Interviewer: The starting design is an antibody Fv against small ribosomal subunit protein bS6 from Candidatus Shapirobacteria.

Target: MKESNYKYEVIVALNPKTESKDKEKTIKLIEDKVTSMAFSINNRENLGNKELAYKIKGLEKGDFWVFTIGGDKPIKSAEFKLFLNRDLQVIRYLILKI

Starting Fv: VH: QVQLQQSGPELVRPGASVKMSCKASGYTFTNYVMHWVKQRPGQALEWIGMIDPEDGDTTLNQKFRGKATLNVDKSSNTAYMQLSSLTSEDSAVYYCARLQTRGAYWGQGTTLTVSS VL: DIQMTQSPASLSASVGETVTITCRASENVFLVLTWYQQKQGKSPQLLVYNIDRLAEGVPSRFSGSGSGTQFSLKINSLQPEDFGGYFCQHKGEDSLTFGGGTKLEVK

Co-folded model of the target and the binder:
Amino acid sequence: MKESNYKYEVIVALNPKTESKDKEKTIKLIEDKVTSMAFSINNRENLGNKELAYKIKGLEKGDFWVFTIGGDKPIKSAEFKLFLNRDLQVIRYLILKI
Amino acid sequence: QVQLQQSGPELVRPGASVKMSCKASGYTFTNYVMHWVKQRPGQALEWIGMIDPEDGDTTLNQKFRGKATLNVDKSSNTAYMQLSSLTSEDSAVYYCARLQTRGAYWGQGTTLTVSS
Amino acid sequence: DIQMTQSPASLSASVGETVTITCRASENVFLVLTWYQQKQGKSPQLLVYNIDRLAEGVPSRFSGSGSGTQFSLKINSLQPEDFGGYFCQHKGEDSLTFGGGTKLEVK
Repeated sequence: MKESNYKYEVIVALNPKTESKDKEKTIKLIEDKVTSMAFSINNRENLGNKELAYKIKGLEKGDFWVFTIGGDKPIKSAEFKLFLNRDLQVIRYLILKI
Repeated sequence: QVQLQQSGPELVRPGASVKMSCKASGYTFTNYVMHWVKQRPGQALEWIGMIDPEDGDTTLNQKFRGKATLNVDKSSNTAYMQLSSLTSEDSAVYYCARLQTRGAYWGQGTTLTVSS
Repeated sequence: DIQMTQSPASLSASVGETVTITCRASENVFLVLTWYQQKQGKSPQLLVYNIDRLAEGVPSRFSGSGSGTQFSLKINSLQPEDFGGYFCQHKGEDSLTFGGGTKLEVK
């Protein structure tokens, strides 16, 4: 796969109580959003459940995922954050330029 | 193998400027940002900033605005940092680094000594 | 920017002992908390990333833990090669901050 000029690590904590089918749907929605912004997904890793600093939406843990993505233009950060903020299964996220 | 080869030690007088380099090999230079970090003897590391070699976009730590200038030369796969108006506080080892969540690649460091 | 306060600054221990080094963040850390080893005069070497994941080639006697604002690096059964410097790092979207470091010395 061809490497891209703008790369990011997108870290997402999902609701750990979500059934596997619904987690798969959420992951696909995130991946589809990334693709719709003209980014490719170079890697996806599930880090498993980890403790949160404090309860978030009543949850003490999150199911952590890291996406490595690449594109030919800088990511539309505001658009992507708006999408992530609207997803009920997404507890928190971070977008890191690498 | 990813390698970051930094320029040699510098001895300069106060008030001067210095430019040091970091040559990257083993990966596509323009695909990853380059970080610069300062470490004074016996002290903690300090982040200076980062530059995207693709377009030159730079983010600097507020403490280093006006002190450090970051540049790249794509044709030589080399990142540069210039430090201006040198004082003894600038005497340190300076590192370039490529930092990812799962990995870190550091240059060997460039020692700068500012002495009258 | 998240400030990292590391303790202890200096630690003496014998081969075979277990030691723990702590970093405290000024704000909650989401995930990207990293531990490095740094021998005197050398560049940092990655030990632990994302709080508790060992870097490739790092012995299992090293472990990271923590959440929120409190993080620890534990070294079980110290070996002679483990003496040196250690520090934590936090990576944010537009910043990188480091703990003050811990000098681990042979007793």

How does it sit?

Designer: Every structure and binding outcome here is computed, not measured. Numbering is sequential along each chain; HC and LC mark heavy- and light-chain residues, and unmarked residues are the target's.

The Fv lies across the target's strands. LC Phe30 and LC Leu31 cover a hydrophobic patch around Ile11, Phe64 and Leu94, while the HC loops meet both ends of the target chain. Salt bridges join HC Asp52 and HC Asp57 to Lys97, HC Arg102 to Glu45, LC Asp52 to Lys50, and LC Glu93 to Lys81.

Interviewer: What does LC R53N do?

Designer: It is predicted to be tolerated, with no real change, so the starting design remains the parent. The CDR-L2 arginine touches Leu47 and hydrogen-bonds to its backbone, but sits near the like-charged Lys50. Asparagine gives up Leu47 and hydrogen-bonds to Lys50, plausibly an even trade.

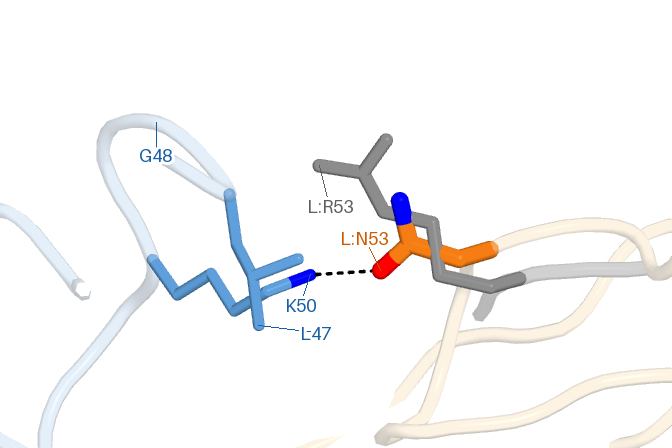
LC R53N beside Leu47, Gly48 and Lys50, with the old side chain gray, the new one orange and target residues blue. Throughout, dashed lines are the polar contacts of just the one model drawn; the text follows the consensus of the predictions, so the two can differ.

Interviewer: And HC T28D+N31Y+D55F?

Designer: Computed binding goes down sharply, and the variant is dropped. In the parent, HC Thr28 grazes Glu3, HC Asn31 hydrogen-bonds to it, and HC Asp55 hydrogen-bonds to Tyr6. The variant cannot be placed reliably, so its contacts are unknown. An acid near Glu3 and aromatics replacing hydrogen-bonding groups could each contribute.

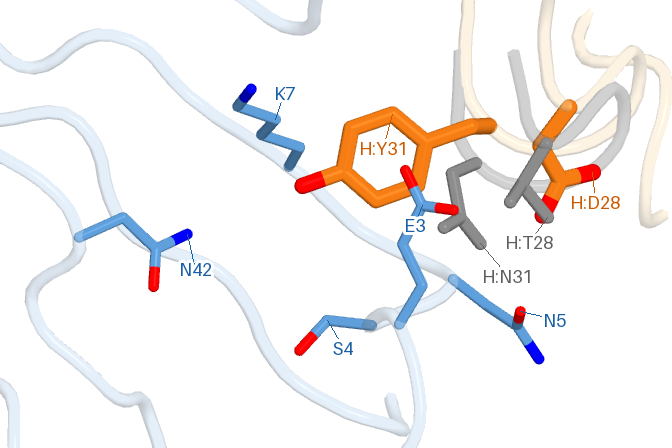
HC T28D+N31Y near Glu3, Ser4, Asn5 and Lys7.

Interviewer: What about HC E54F+T58I with LC L31I?

Designer: This variant outperforms in silico and becomes the parent. HC Phe54 lies against Asn5 and Tyr6, as the glutamate did, and HC position 58 makes no lasting contact either way. LC Ile31 keeps Ile11, Lys50 and Phe64 but releases Leu47, while HC Asn31 gains Lys7. Isoleucine's branching may suit the patch, though these contacts don't single out a cause.

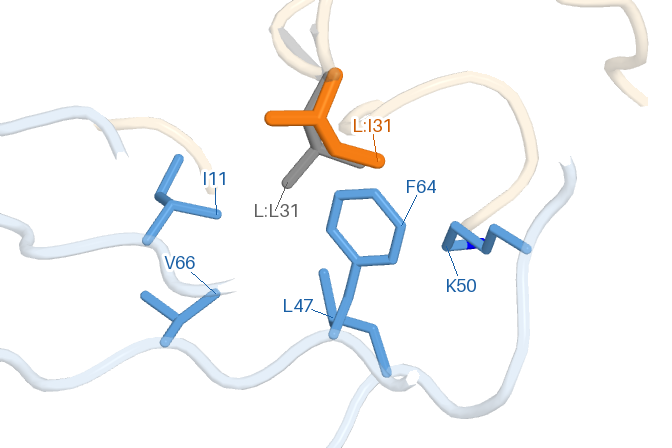
LC L31I among Ile11, Leu47, Lys50 and Phe64.

Interviewer: How does HC Y32G with LC I31L fare?

Designer: It is predicted to be damaging, so the parent stays. HC Tyr32, in CDR-H1, rests against Lys7 and Ile98 and hydrogen-bonds to Lys7; glycine only brushes Ile98. HC Gln100 also loses Ile98, while LC Leu31 regains Leu47. The missing ring is a likely cause, but the reversion may contribute.

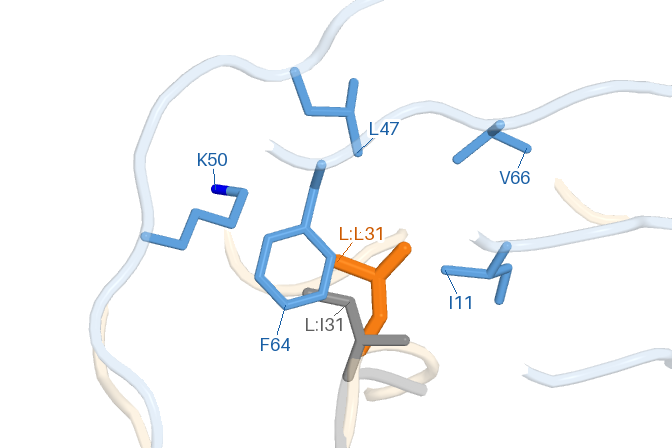
LC I31L with Ile11, Leu47, Lys50 and Phe64.

Interviewer: What happens with HC N31A+R102P and LC N28L?

Designer: Computed binding holds level, and the parent is unchanged. HC Ala31 touches Glu3 without asparagine's hydrogen bond, HC Pro102 abandons the Glu45 salt bridge, and LC Leu28 meets Ala53 and Tyr54 as before. Those polar links may be dispensable, unless the leucine compensates.

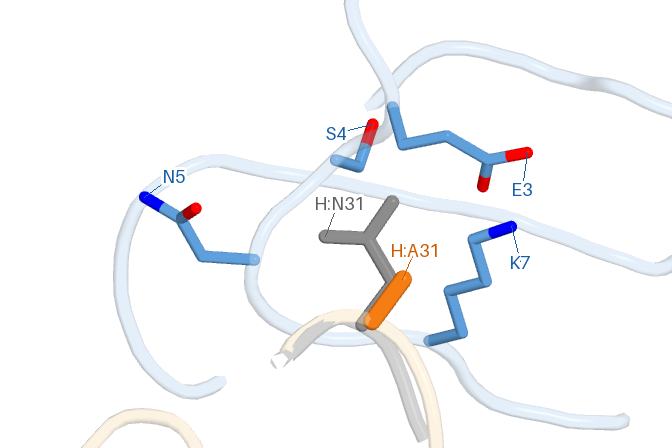
HC N31A near Glu3, Ser4 and Lys7.

Interviewer: And HC T101S with LC K91R?

Designer: The pair is predicted to stabilize the complex and is carried forward. HC Ser101 preserves threonine's hydrogen bonds to Glu9. In CDR-L3, the lysine hardly reaches Lys97 and Ile98, whereas arginine lies against Leu96 and hydrogen-bonds to the Lys97 backbone. Its longer reach and broad hydrogen-bonding tip may explain the gain.

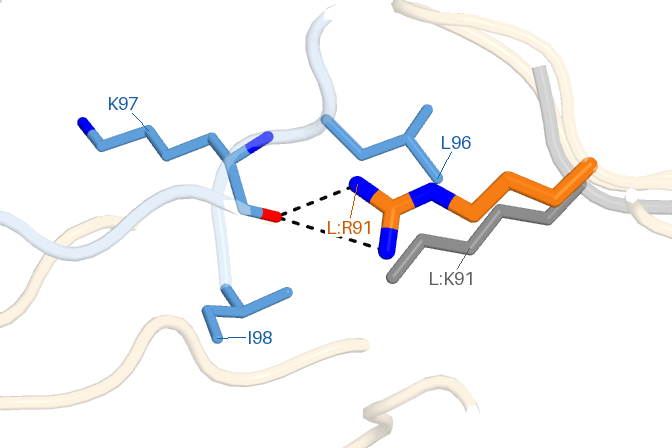
LC K91R beside Leu96, Lys97 and Ile98.

Interviewer: What comes of HC R102G with LC R91Y?

Designer: It underperforms in silico and is set aside. LC Tyr91 keeps both the Leu96 contact and the bond to the Lys97 backbone. HC Gly102 loses the Glu45 salt bridge, but so did proline in a tolerated variant. Glycine may loosen CDR-H3, or tyrosine may fit less well; the contacts don't settle it.

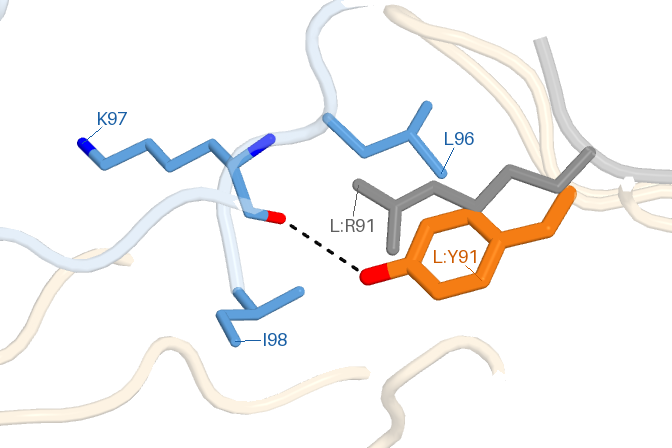
LC R91Y beside Leu96, Lys97 and Ile98.

Interviewer: What about reverting with HC F54E?

Designer: It is predicted to be tolerated, and the parent keeps phenylalanine. Either CDR-H2 side chain lies against Asn5 and Tyr6. Elsewhere, HC Asp57 gains a salt bridge to Lys97 and HC Asn31 loses Ser4. The earlier gain therefore probably owes more to LC L31I or HC T58I.

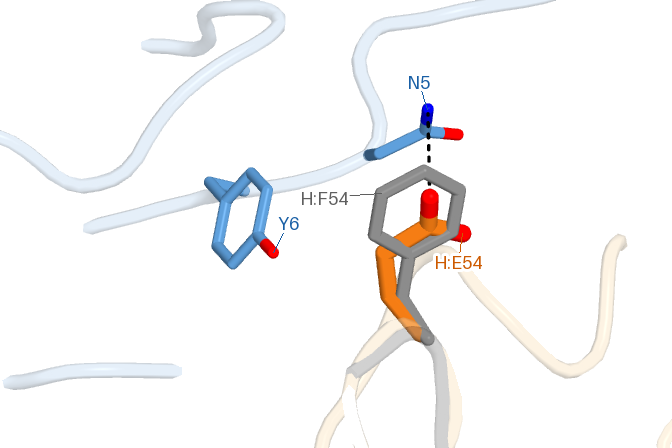
HC F54E against Asn5 and Tyr6.

Interviewer: And the reversion HC S101T?

Designer: Computed binding is essentially unchanged, so serine stays. Both residues hydrogen-bond to Glu9 through backbone and hydroxyl, and threonine's extra contact with it brings no evident benefit. That points to LC K91R as the useful half of the earlier pair.

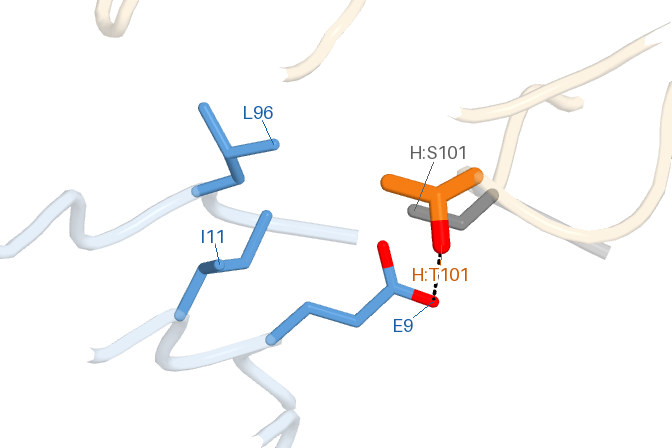
HC S101T near Glu9, Ile11 and Leu96.

Interviewer: How does HC Y32K do?

Designer: It is predicted to destabilize the complex and is not kept. The ring's contacts with Lys7 and Ile98 disappear, and a positive charge lands near Lys7. Repulsion may add to the cost, but lost packing is what this shares with the glycine variant.

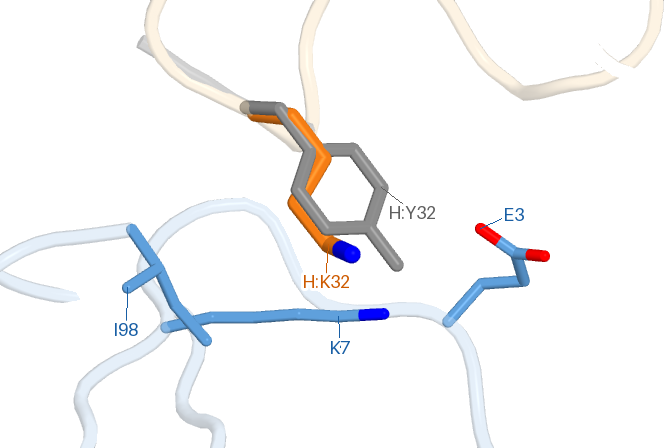
HC Y32K near Glu3, Lys7 and Ile98.

Interviewer: What about HC S101A with LC F30L+R53I?

Designer: Computed binding goes down, leaving the parent in place. HC Ala101 holds Glu9 through its backbone alone. LC Leu30 retains Phe64, Arg92 and Leu94 but loses Ile11, Ala13 and Tyr93. LC Ile53 still touches Leu47, while LC Tyr49 loses its bond to Glu45. Thinner coverage of the patch and the missing hydroxyl are both plausible causes.

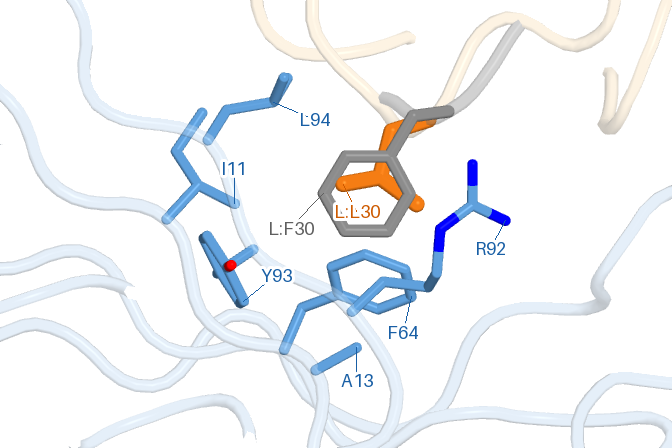
LC F30L among Ile11, Ala13, Phe64, Arg92, Tyr93 and Leu94.

Interviewer: What does HC N31S do?

Designer: This mutation is predicted to be advantageous and joins the parent. Asparagine hydrogen-bonds to Glu3 and touches Ser4 and Lys7. Serine rests against Glu3 and bonds to the Ser4 backbone, and HC Thr28 also settles against Glu3. A smaller polar residue may let CDR-H1 fit the target's N-terminus more snugly.

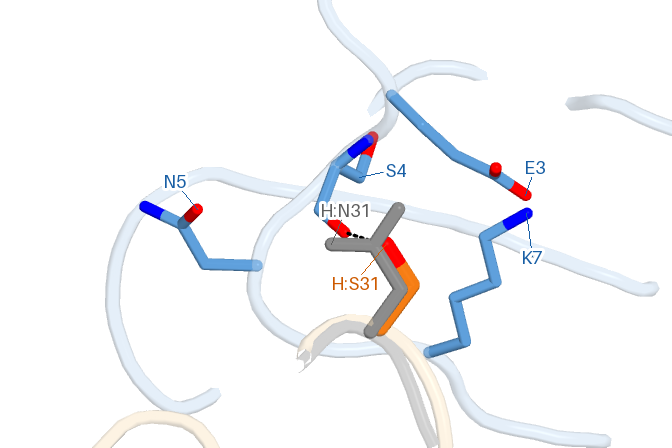
HC N31S beside Glu3, Ser4 and Lys7.

Interviewer: And HC Q100E with LC V32T+R53Q?

Designer: Computed binding goes up, making this the parent. LC Gln53 keeps Leu47 and removes the positive charge near Lys50, though it loses the bond to the Leu47 backbone. HC Glu100 keeps Ile98 but approaches the like-charged Glu9, and LC Thr32 only skims Leu96, where valine made firm contact. Charge relief may help, yet asparagine at LC position 53 also removed the charge without benefit, so the gain is not clearly explained.

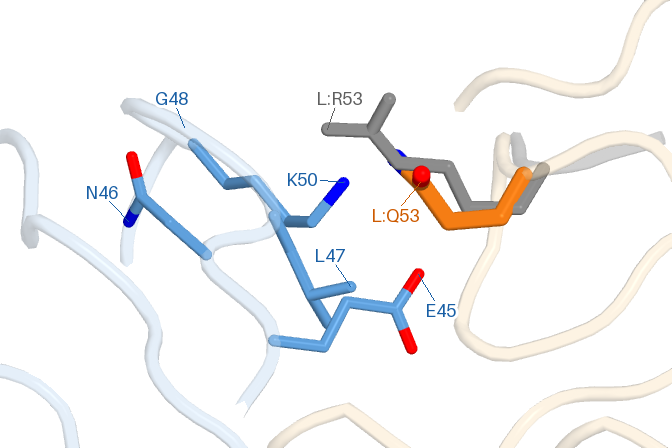
LC R53Q near Glu45, Leu47 and Lys50.

Interviewer: How about HC V33P with LC N50S?

Designer: The variant underperforms in silico and is discarded. HC Pro33 still touches Lys97 and Ile98, but proline has no amide hydrogen, and valine's backbone hydrogen bond with Ile98 disappears. HC Tyr32 loses Ile98 too, and the shorter LC Ser50 largely withdraws from Leu47. Either mutation could be responsible.

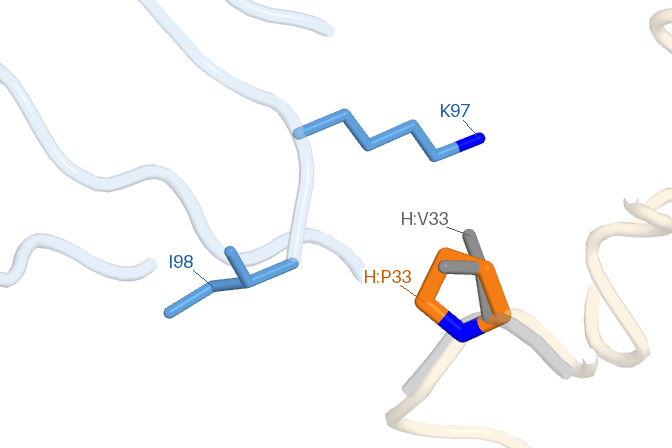
HC V33P beside Lys97 and Ile98.

Interviewer: What happens with LC I31Y?

Designer: It is predicted to be damaging, so isoleucine stays. Tyrosine keeps Ile11 and Phe64 but exchanges Lys50 for Leu47. Neighboring CDR-L1 contacts shift, LC Tyr49 loses its bond to Glu45, and LC Asn50 loses Leu47. The ring may be too bulky to fit without displacing its surroundings.

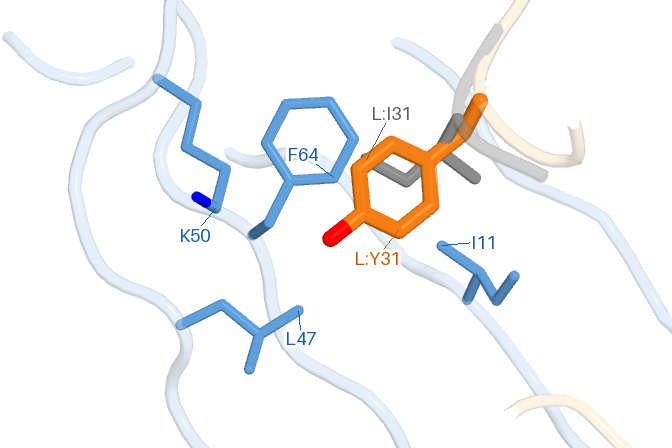
LC I31Y among Ile11, Leu47, Lys50 and Phe64.

Interviewer: And HC G103R with LC V29I?

Designer: In silico it matches the parent, which is retained. HC position 103 has no persistent target contact before or after, and LC position 29 only grazes Ala53. LC Phe30 picks up Ile11, but both mutated sites seem too peripheral to matter much.

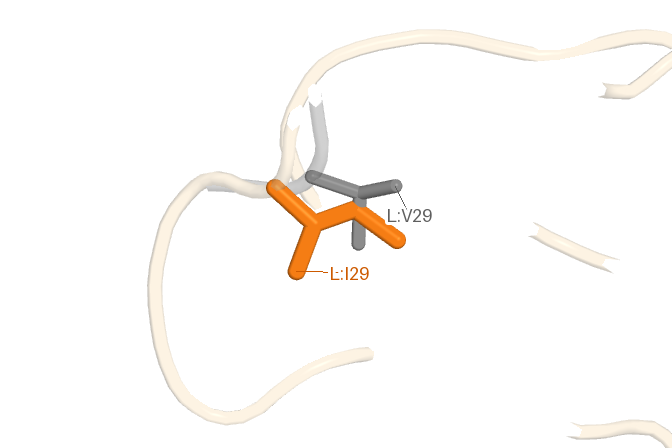
LC V29I, with no target residue close enough to be drawn.

Interviewer: What about HC S31N with LC F30R?

Designer: It is predicted to destabilize the complex severely and is rejected. LC Arg30 loses Ala13, Phe64 and Tyr93 and puts a positive charge beside Arg92, a poor match for this largely nonpolar patch. HC Asn31 keeps the bond to the Ser4 backbone but loses Glu3, and HC Tyr32 loses its hydrogen bonds to Glu3 and Lys7. Because the reversion undoes a predicted gain, both mutations probably contribute.

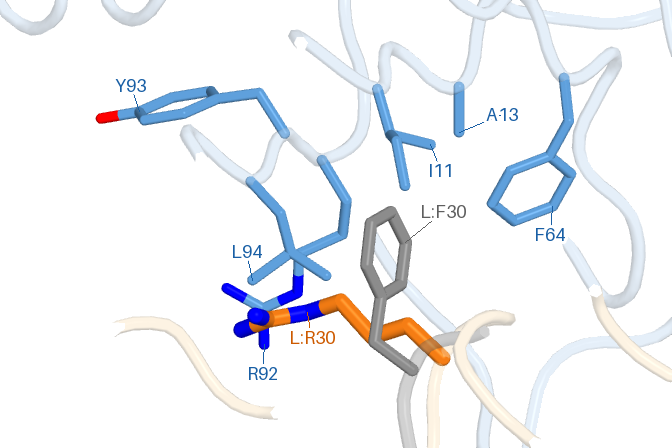
LC F30R among Ala13, Phe64, Arg92, Tyr93 and Leu94.

Interviewer: Which design is best overall?

Designer: The one carrying HC N31S+E54F+T58I+Q100E+T101S and LC L31I+V32T+R53Q+K91R. It far outperforms the starting design in silico, and its predicted interface is confident.

Its sequence: VH: QVQLQQSGPELVRPGASVKMSCKASGYTFTSYVMHWVKQRPGQALEWIGMIDPFDGDITLNQKFRGKATLNVDKSSNTAYMQLSSLTSEDSAVYYCARLESRGAYWGQGTTLTVSS VL: DIQMTQSPASLSASVGETVTITCRASENVFITLTWYQQKQGKSPQLLVYNIDQLAEGVPSRFSGSGSGTQFSLKINSLQPEDFGGYFCQHRGEDSLTFGGGTKLEVK

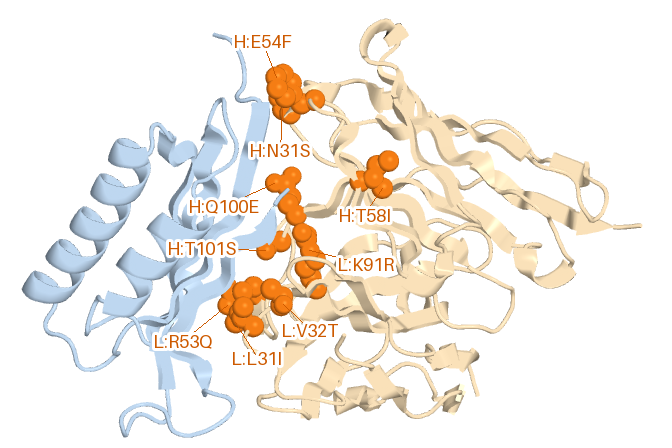
The whole final complex, with the target pale blue, the binder pale orange and side chains that differ from the start as orange spheres.

Interviewer: What does this target want from a binder?

Designer: The predictions favor phenylalanine at LC position 30 and a compact aliphatic residue at LC position 31, covering the patch around Ile11, Phe64 and Leu94. They favor LC Arg91 reaching Leu96 and the Lys97 backbone, a small polar HC Ser31 by Glu3 and Ser4, and HC Tyr32 spanning Lys7 and Ile98.

Serine or threonine serves at HC position 101, against Glu9. The acids facing Lys50, Lys81 and Lys97 persist in the best design but are never mutated, and HC position 54 accepts either phenylalanine or glutamate.

The predictions disfavor lysine beside Lys7 and tyrosine at LC position 31. Less certainly, because those mutations come in combinations, they disfavor shrinking or charging LC Phe30 and putting proline where HC Val33 bonds to Ile98.